# A two-helix minibinder on the surface of TrmFO

The surface we are looking at was built mostly from helices, with a few loops between them, and it offered a long, largely hydrophobic patch with charged side chains at its edges. It belonged to the methylenetetrahydrofolate--tRNA-(uracil-5-)-methyltransferase TrmFO from Negativicutes, and an 87-residue minibinder covered it. Every structure and outcome here was predicted by computer, and none was tested in the laboratory.

The target sequence: MHRNTFINSPQILLPTMQLKANPRLFFAGQITGVEGYVESASSGLVAGMNAALTIMGKKPLHFPADTAHGALCQYITNAEAKHFQPMNINFGLLPPLGKKVKDKKLKNKMIAERALESLENFKCDFDKILHKS

The starting binder: MDDDDEDEEDDENEESDRPSRELQSFLERAELLMLRRMIRKSDKDDKDDKDGKDAKEEEEEEEEEEERKEVLEILRGAGAAAFSLAQ

The two are predicted to dock like this:
Amino acid sequence: MHRNTFINSPQILLPTMQLKANPRLFFAGQITGVEGYVESASSGLVAGMNAALTIMGKKPLHFPADTAHGALCQYITNAEAKHFQPMNINFGLLPPLGKKVKDKKLKNKMIAERALESLENFKCDFDKILHKS
Amino acid sequence: MDDDDEDEEDDENEESDRPSRELQSFLERAELLMLRRMIRKSDKDDKDDKDGKDAKEEEEEEEEEEERKEVLEILRGAGAAAFSLAQ
């Protein structure tokens, strides 16, 4: 019983944090298979924003997979269900740069900078959607 | 895009955009927290510094406490911002 303290998110959740069977329901927090305080807050921000968009009659948004927010959502909804485990955010969840960078610290810095740029672009898209109606 | 005739519209959107701006700020803060922790953990795995183990554990605990404070601020503000956005 208690060893299953999280739902089978890959089978039942969309990357928007909506329940597939009922898109008016949103899930967040450790019950989704994220682990850690910051990861739980990330899932709550995603779910809360998409719930607000849904109430406003707008489509929920997919966070870019190269942001930490989006990478967590992709992991919990696309992980192989049989091996799905609680997960902290880590560089393994983010897509590779697409070019070889031998210096690990530089590679990680470039991945982090890409994540921030991608989130900035996402925020601009969010603004456009809000002002379209 | 920057028509003066749209100043009235911009003023109305500025007040109605406050919950959106706050939510976006919380999104960025949470992203930075996650990225910073990822880098810190990666750097820790690469270092084999044998001196100052107690100092490193104390520094790590202090960093985690600061992260918890930031998360609490995000949660307190983000819920209100998301609710206001949907109004």

The binder's first helix made most of the contacts, laying Leu27, Glu31 and Met34 around the target's His69 and reaching the target's Phe91 with Met38. The second helix ran from the target's Tyr37 to its Ile55 and Leu130. A script chose the mutations, always in the binder, and each new design was compared with the best so far, which I'll call the working design.

## Along the first helix

The first design combined Glu28Met with Leu72Gln. Glu28 had formed a salt bridge with the target's Lys123 while sitting near the like charge of its Glu120, and Leu72 had no lasting contact with the target. Predicted binding stayed about the same, and neither mutation was kept. Met28 rested on the target's Leu119 and Glu120, while Gln72 found no partner. Perhaps giving up both an attraction and a repulsion was an even trade.

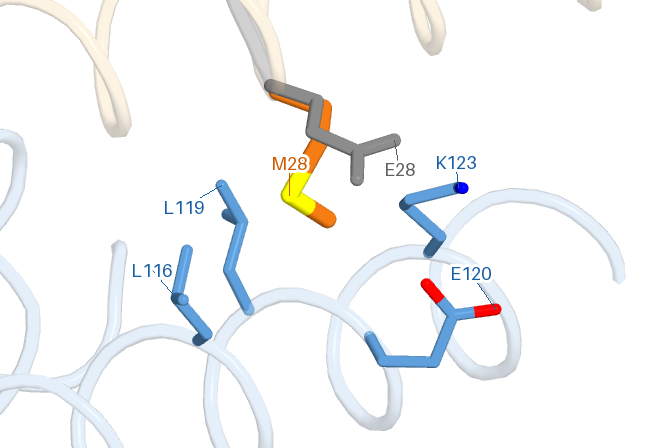
Glu28Met, with the old side chain in gray, the new one in orange, and target residues Leu116, Leu119, Glu120 and Lys123 in blue. In every panel, a dashed line is a polar contact in that particular model; the discussion ignores those that don't recur across predictions.

Next, Glu28Gln removed the same charge, while Leu35Val shortened a side chain that lay against the target's Ala112, Ala115 and Leu116. The design was level by the score, so the starting sequence stayed. Gln28 only grazed the target. Val35 let go of Ala115, and the binder's Ile39 picked up the target's Ala112, which may have compensated.

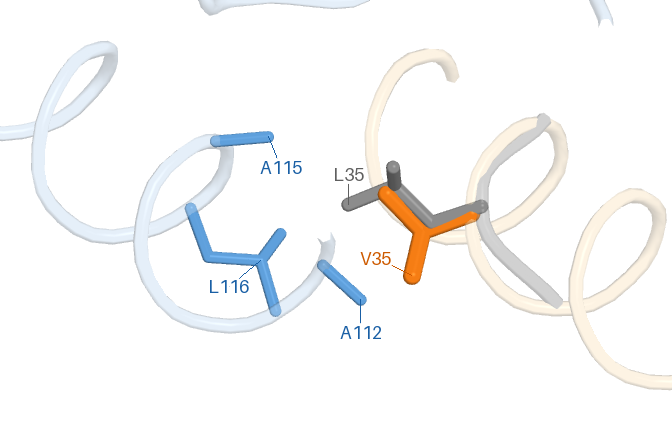
Leu35Val beside target residues Ala112, Ala115 and Leu116.

Ser16Leu changed a residue early in the helix that had no regular partner on the target. The modelled interface was about as good as before, and the mutation was dropped. Leucine found no partner either, presumably leaving its extra hydrophobic surface unburied.

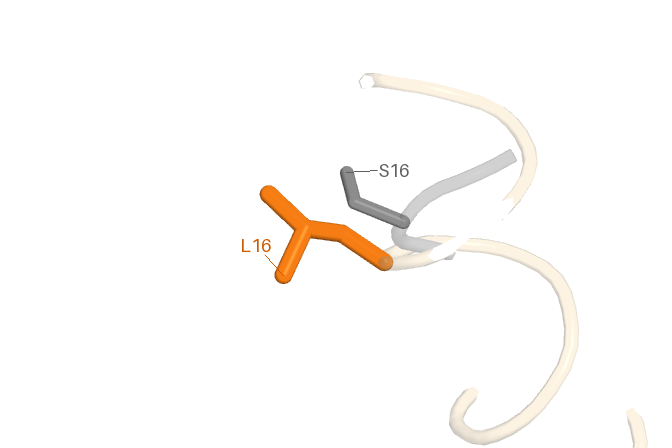
Ser16Leu, with no target residue near enough to be drawn.

One turn earlier, Asn13Arg replaced a side chain that just brushed the target's His131. Predicted binding hardly moved, and asparagine remained. For all its length, arginine made no persistent contact, suggesting that this position lay outside the useful interface.

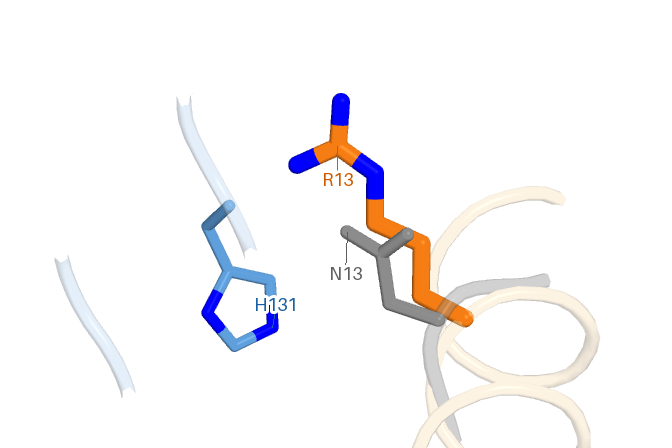
Asn13Arg near the target's His131.

## Around the target's Val38

Now consider Ala30Leu together with Val71Ala, one on each helix. Ala30 had only skimmed the target's Val38, Leu45 and His69, whereas Val71 had leaned on its Tyr37 and Val38. This design was predicted to bind better, and it became the working design.

Leu30 nestled among the target's Ala41, Ser42, Leu45 and His69, and Ala71 kept only Val38. Elsewhere, the binder's Leu75 gained the target's Gly44, and Met38 lost the target's Leu94. A plausible reading is that leucine filled a hollow that alanine had left open, but the mutations came together, so neither can claim the credit.

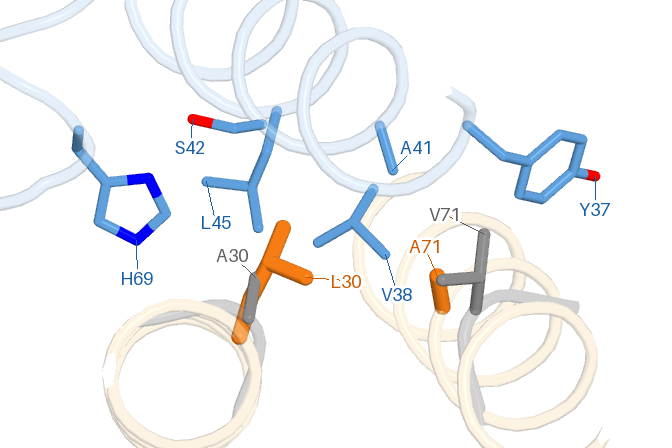
Ala30Leu and Val71Ala among target residues Tyr37, Val38, Ala41, Ser42, Leu45 and His69.

Glu67Asp then took one methylene out of an acidic side chain that lightly touched the target's Val38. The modelled interface improved, and this mutation was carried forward too. Asp67 was just as marginal a contact, but the binder's Arg37 now lay against the target's Val38, and Met38 regained the target's Leu94. A small settling of the helices may have been responsible, since the contacts at position 67 did not explain the gain.

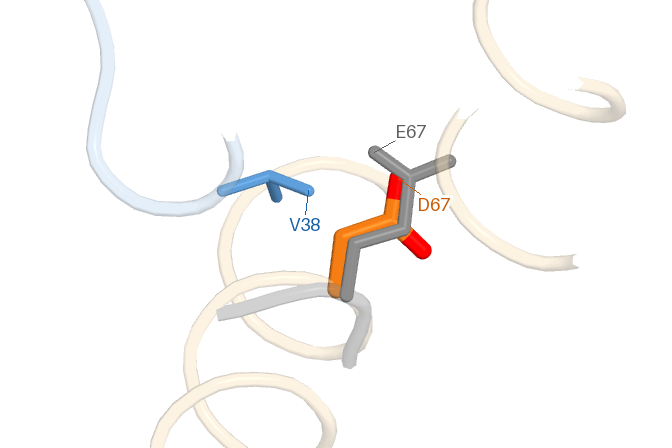
Glu67Asp next to the target's Val38.

## The flanks and ends of the first helix

Pro19Phe came paired with Ile39His. Pro19 had made no stable contact, and Ile39 had rested on the target's Phe91. The pair was predicted to weaken binding and was discarded. Phe19 scarcely reached the target's Phe126 and Leu130, while His39 met its Phe91 and Asn108. Other contacts shifted both ways: the binder's Ser20 gained a hydrogen bond to the target's Asp127, for example, but Leu27 and Met34 lost the target's Met49 and Val38, respectively. Either replacing a proline or putting a polar ring beside Phe91 could have disturbed the fit.

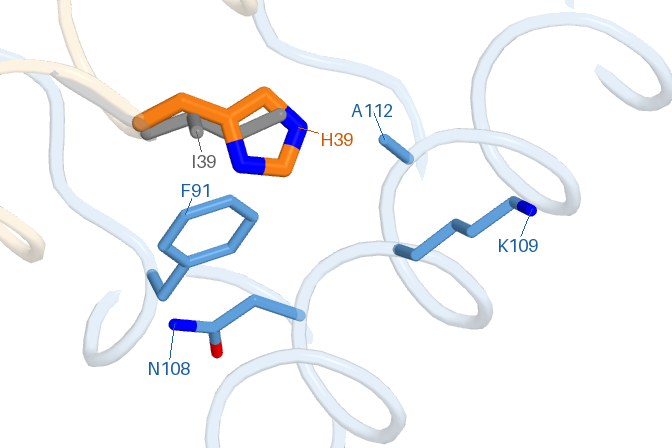
Ile39His with target residues Phe91, Asn108, Lys109 and Ala112.

Glu28Met returned, this time with Arg37Lys. Glu28 still sat by the target's Glu120 and Lys123, and Arg37 lay on its Val38. The result was inferior by the score and was set aside. Met28 again contacted the target's Leu119 and Glu120. Lys37 formed a salt bridge with the target's Glu39 in place of the Val38 contact, and the binder's Leu23 and Ala78 came away from the target's Phe126 and Leu45, respectively. Since Glu28Met had been tolerated earlier, lysine was the likelier cause.

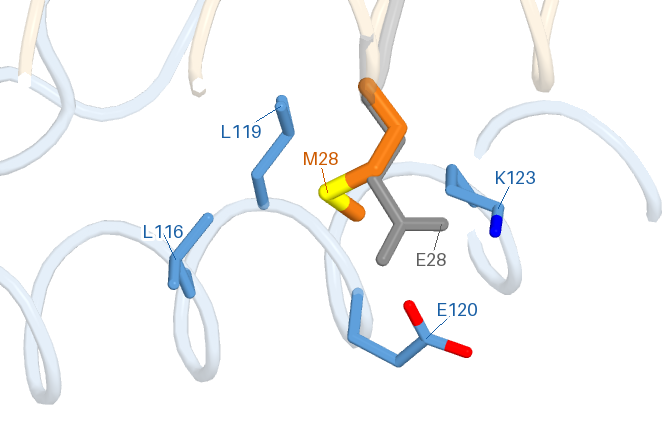
Glu28Met facing target residues Leu116, Leu119, Glu120 and Lys123.

Another design joined Gln24Met to Arg37Lys. Here the arginine on Val38 was replaced along with a glutamine that lay against the target's Lys123 and Phe126 and hydrogen-bonded to its Asp127. It was predicted to bind far worse, and the working design stood. Met24 kept the packing but lost the hydrogen bond, and Lys37 again paired with the target's Glu39. Leu23 and Ala78 lost the same contacts as before, and the binder's Leu85 left the target's Met56. These losses may have compounded one another.

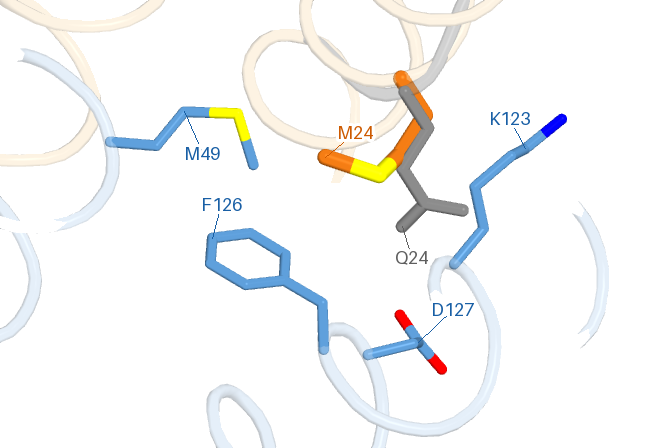
Gln24Met with target residues Met49, Lys123, Phe126 and Asp127.

What about Asp17Thr with Leu33Phe? Asp17 had hydrogen-bonded to the target's His131, and Leu33 had touched its Val38. The modelled interface deteriorated sharply, so both were rejected. The new residues kept those partners, although Thr17 made no hydrogen bond. The binder's Arg37 switched to the target's Glu39, while Ala71 and Ala78 lost the target's Val38 and Leu45, respectively. The bulkier ring may have nudged the second helix away, though the missing hydrogen bond could also have mattered.

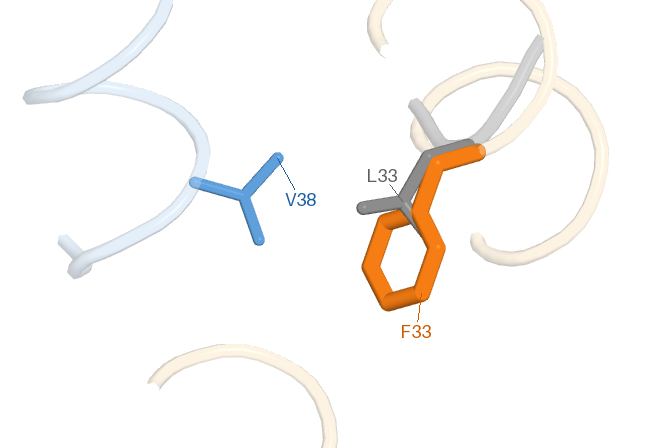
Leu33Phe against the target's Val38.

Arg37Lys was also tried with Asp43Tyr, changing the arginine on Val38 and an aspartate that just reached the target's Lys105. Binding was predicted to be worse, and neither was retained. Tyr43 lay along Lys105, Lys37 bridged to the target's Glu39, and Ala78 again lost the target's Leu45. Lysine preserved the charge, but it may have been a poor substitute for arginine's broad, flat guanidinium group.

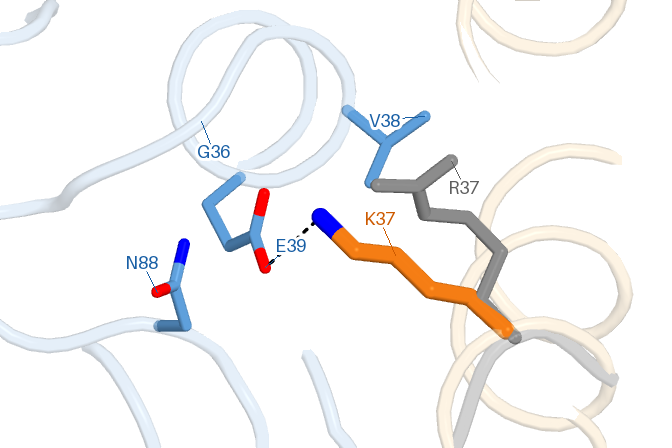
Arg37Lys among target residues Gly36, Val38, Glu39 and Asn88.

Asn13Arg was then repeated on the current working design, where Asn13 had no consistent contact with the target. It made no appreciable difference by the score and was left behind. Arginine once more engaged nothing, which probably accounted for the result.

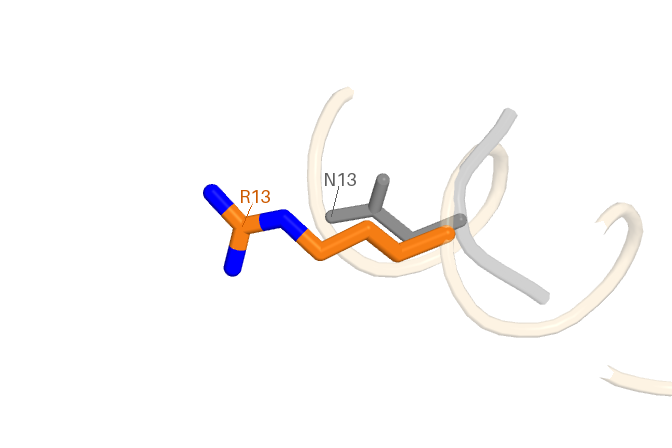
Asn13Arg, with no target residue within drawing distance.

## The second helix and the target's Leu116 patch

Ala82Glu put a charge where a small side chain had been in slight contact with the target's Gly48 and Ala52. Predicted binding was essentially unchanged, and alanine stayed. Glu82 lay against the target's Gly48 and Met49 and hydrogen-bonded to the Met49 backbone. The cost of stripping water from a carboxylate may have cancelled what those contacts offered.

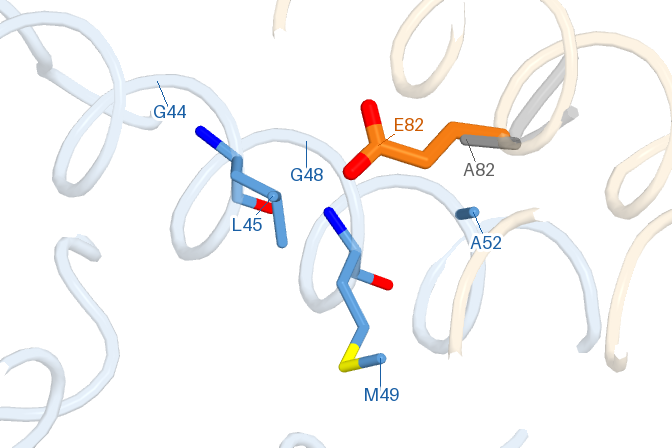
Ala82Glu over target residues Gly44, Leu45, Gly48, Met49 and Ala52.

Then came Leu35Val with Ala86Met. Leu35 had covered the target's Ala112, Ala115 and Leu116, and Ala86 its Ala52 and Ile55. The modelled interface neither improved nor deteriorated noticeably, and the pair was not adopted. Val35 held only Ala112, whereas Met86 added the target's Met56, and the binder's Ser20 hydrogen-bonded to the target's Asp127. Gains in one place possibly balanced losses in another.

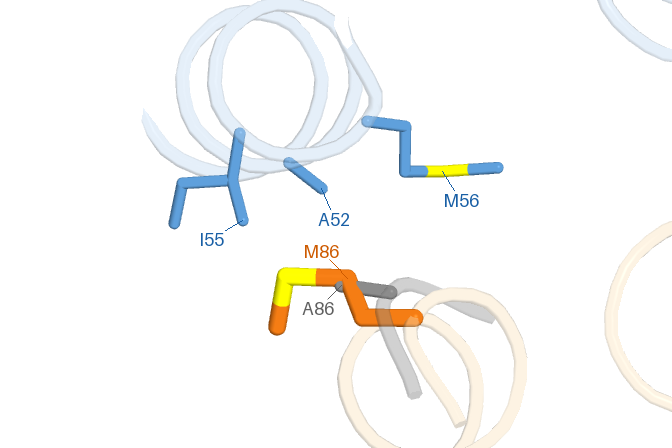
Ala86Met beside target residues Ala52, Ile55 and Met56.

Leu32Lys replaced a hydrophobic residue that rested on the target's Leu116. The two designs were about equal by the score, so leucine remained. Lys32 still touched Leu116, probably because its hydrocarbon stem could stand in for leucine while its charge stayed in water.

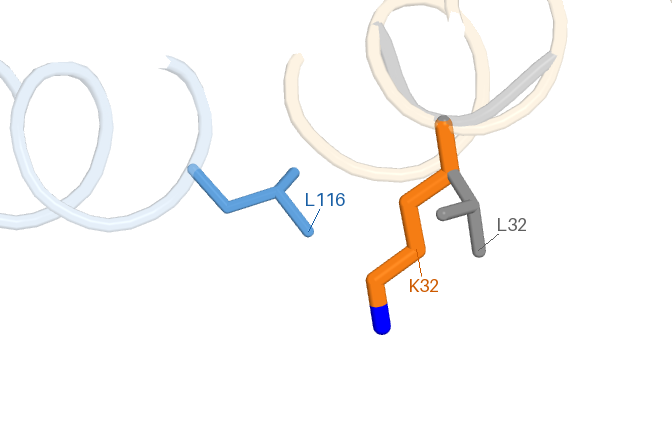
Leu32Lys next to the target's Leu116.

Leu75Ala trimmed a side chain that lay over the target's Ala41 and Gly44. The design was predicted to bind about as well, and was not taken forward. Ala75 kept only a faint touch on Ala41, so the lost packing apparently had contributed little.

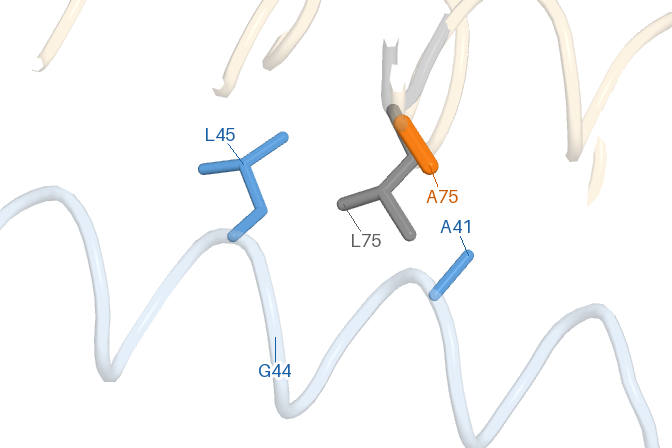
Leu75Ala with target residues Ala41, Gly44 and Leu45.

## Around the target's Phe126 and Leu130

Leu85Asn put an amide in place of a leucine that sat against the target's Met56, Phe126 and Leu130. This was predicted to weaken binding greatly, and leucine was kept. Asn85 merely grazed Met56, the binder's Ala86 lost the target's Ala52 and Ile55, and Ala78 lost the target's Leu45. The likely explanation is that leucine anchored this end of the helix in a hydrophobic cluster, which a short polar side chain could not do.

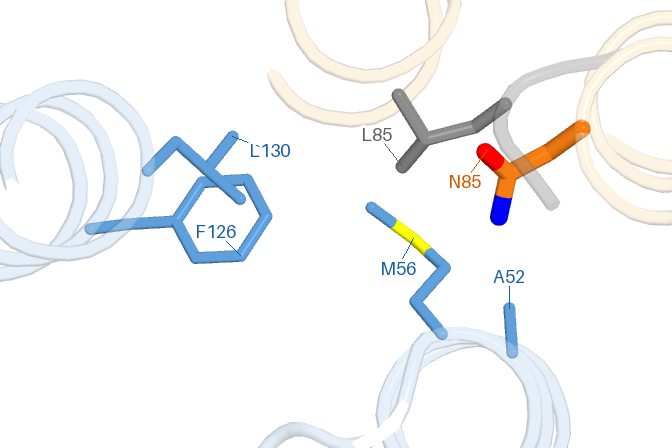
Leu85Asn among target residues Ala52, Met56, Phe126 and Leu130.

Ser16Leu was combined with Gln24Met, changing a serine with no firm contact and the glutamine that met the target's Lys123, Phe126 and Asp127. Predicted binding held roughly steady, and the working design was unchanged. Leu16 brushed the target's Met56 and Leu130, and Met24 kept Lys123 and Phe126 without the hydrogen bond. The binder's Leu27 and Glu28 gained the target's Leu119, while Leu27 lost the target's Met49 and Leu85 its contact with Met56. The bond to Asp127 therefore seemed dispensable here, and its loss alone was unlikely to explain the large drop seen with Arg37Lys.

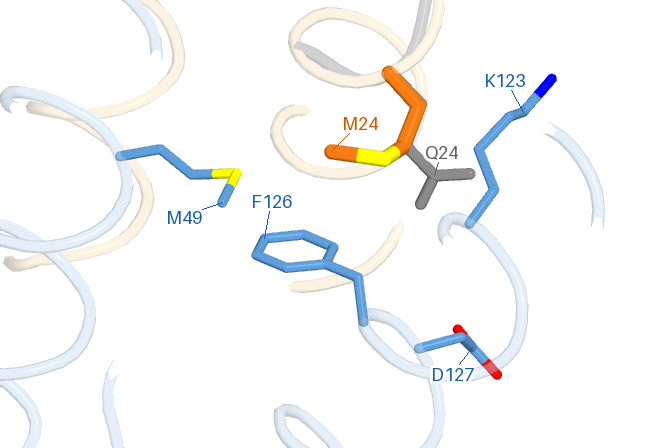
Gln24Met facing target residues Met49, Lys123, Phe126 and Asp127.

## The whole interface

The best design overall carried Ala30Leu, Glu67Asp and Val71Ala. It was predicted to bind better than the start, and its interface was modelled with confidence.

Its sequence: MDDDDEDEEDDENEESDRPSRELQSFLERLELLMLRRMIRKSDKDDKDDKDGKDAKEEEEEEEEEEDRKEALEILRGAGAAAFSLAQ

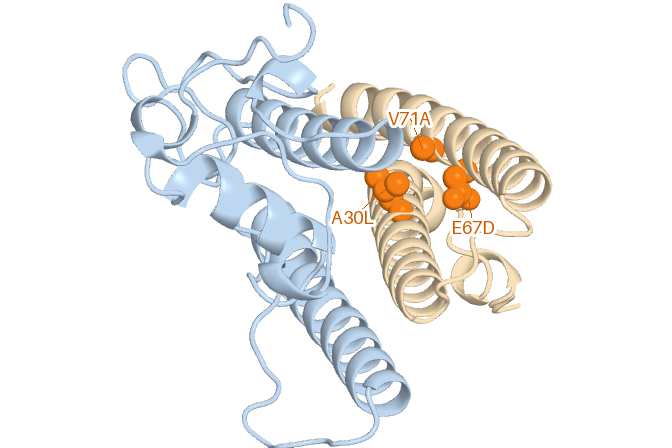
The whole final complex, with the target in pale blue, the binder in pale orange and the side chains that differ from the start as orange spheres.

So what did this target want from a binder? The predictions favored a hydrophobic face on the first helix, with Leu27, Leu30 and Met34 around the target's His69, Glu31 hydrogen-bonded to the neighboring target backbone, and Met38 by the target's Phe91. Of these positions, only 30 was varied, and its leucine was favored in company with a small residue at 71. On the second helix, the predictions preferred aspartate to glutamate at 67, and strongly preferred hydrophobic leucine to asparagine at 85.

They also appeared to favor arginine at binder position 37, since every design with lysine there fell back, although that mutation was never tested alone. Other things to avoid were Pro19Phe with Ile39His, and Asp17Thr with Leu33Phe. Loss of the contact between the binder's Ala78 and the target's Leu45 was a recurring warning sign. Binder positions 13, 16, 32, 75 and 82 tolerated the substitutions tried without rewarding them. Above all, the predictions favored keeping both helices seated on the hydrophobic patch, and an added salt bridge or hydrogen bond was no guarantee of improvement.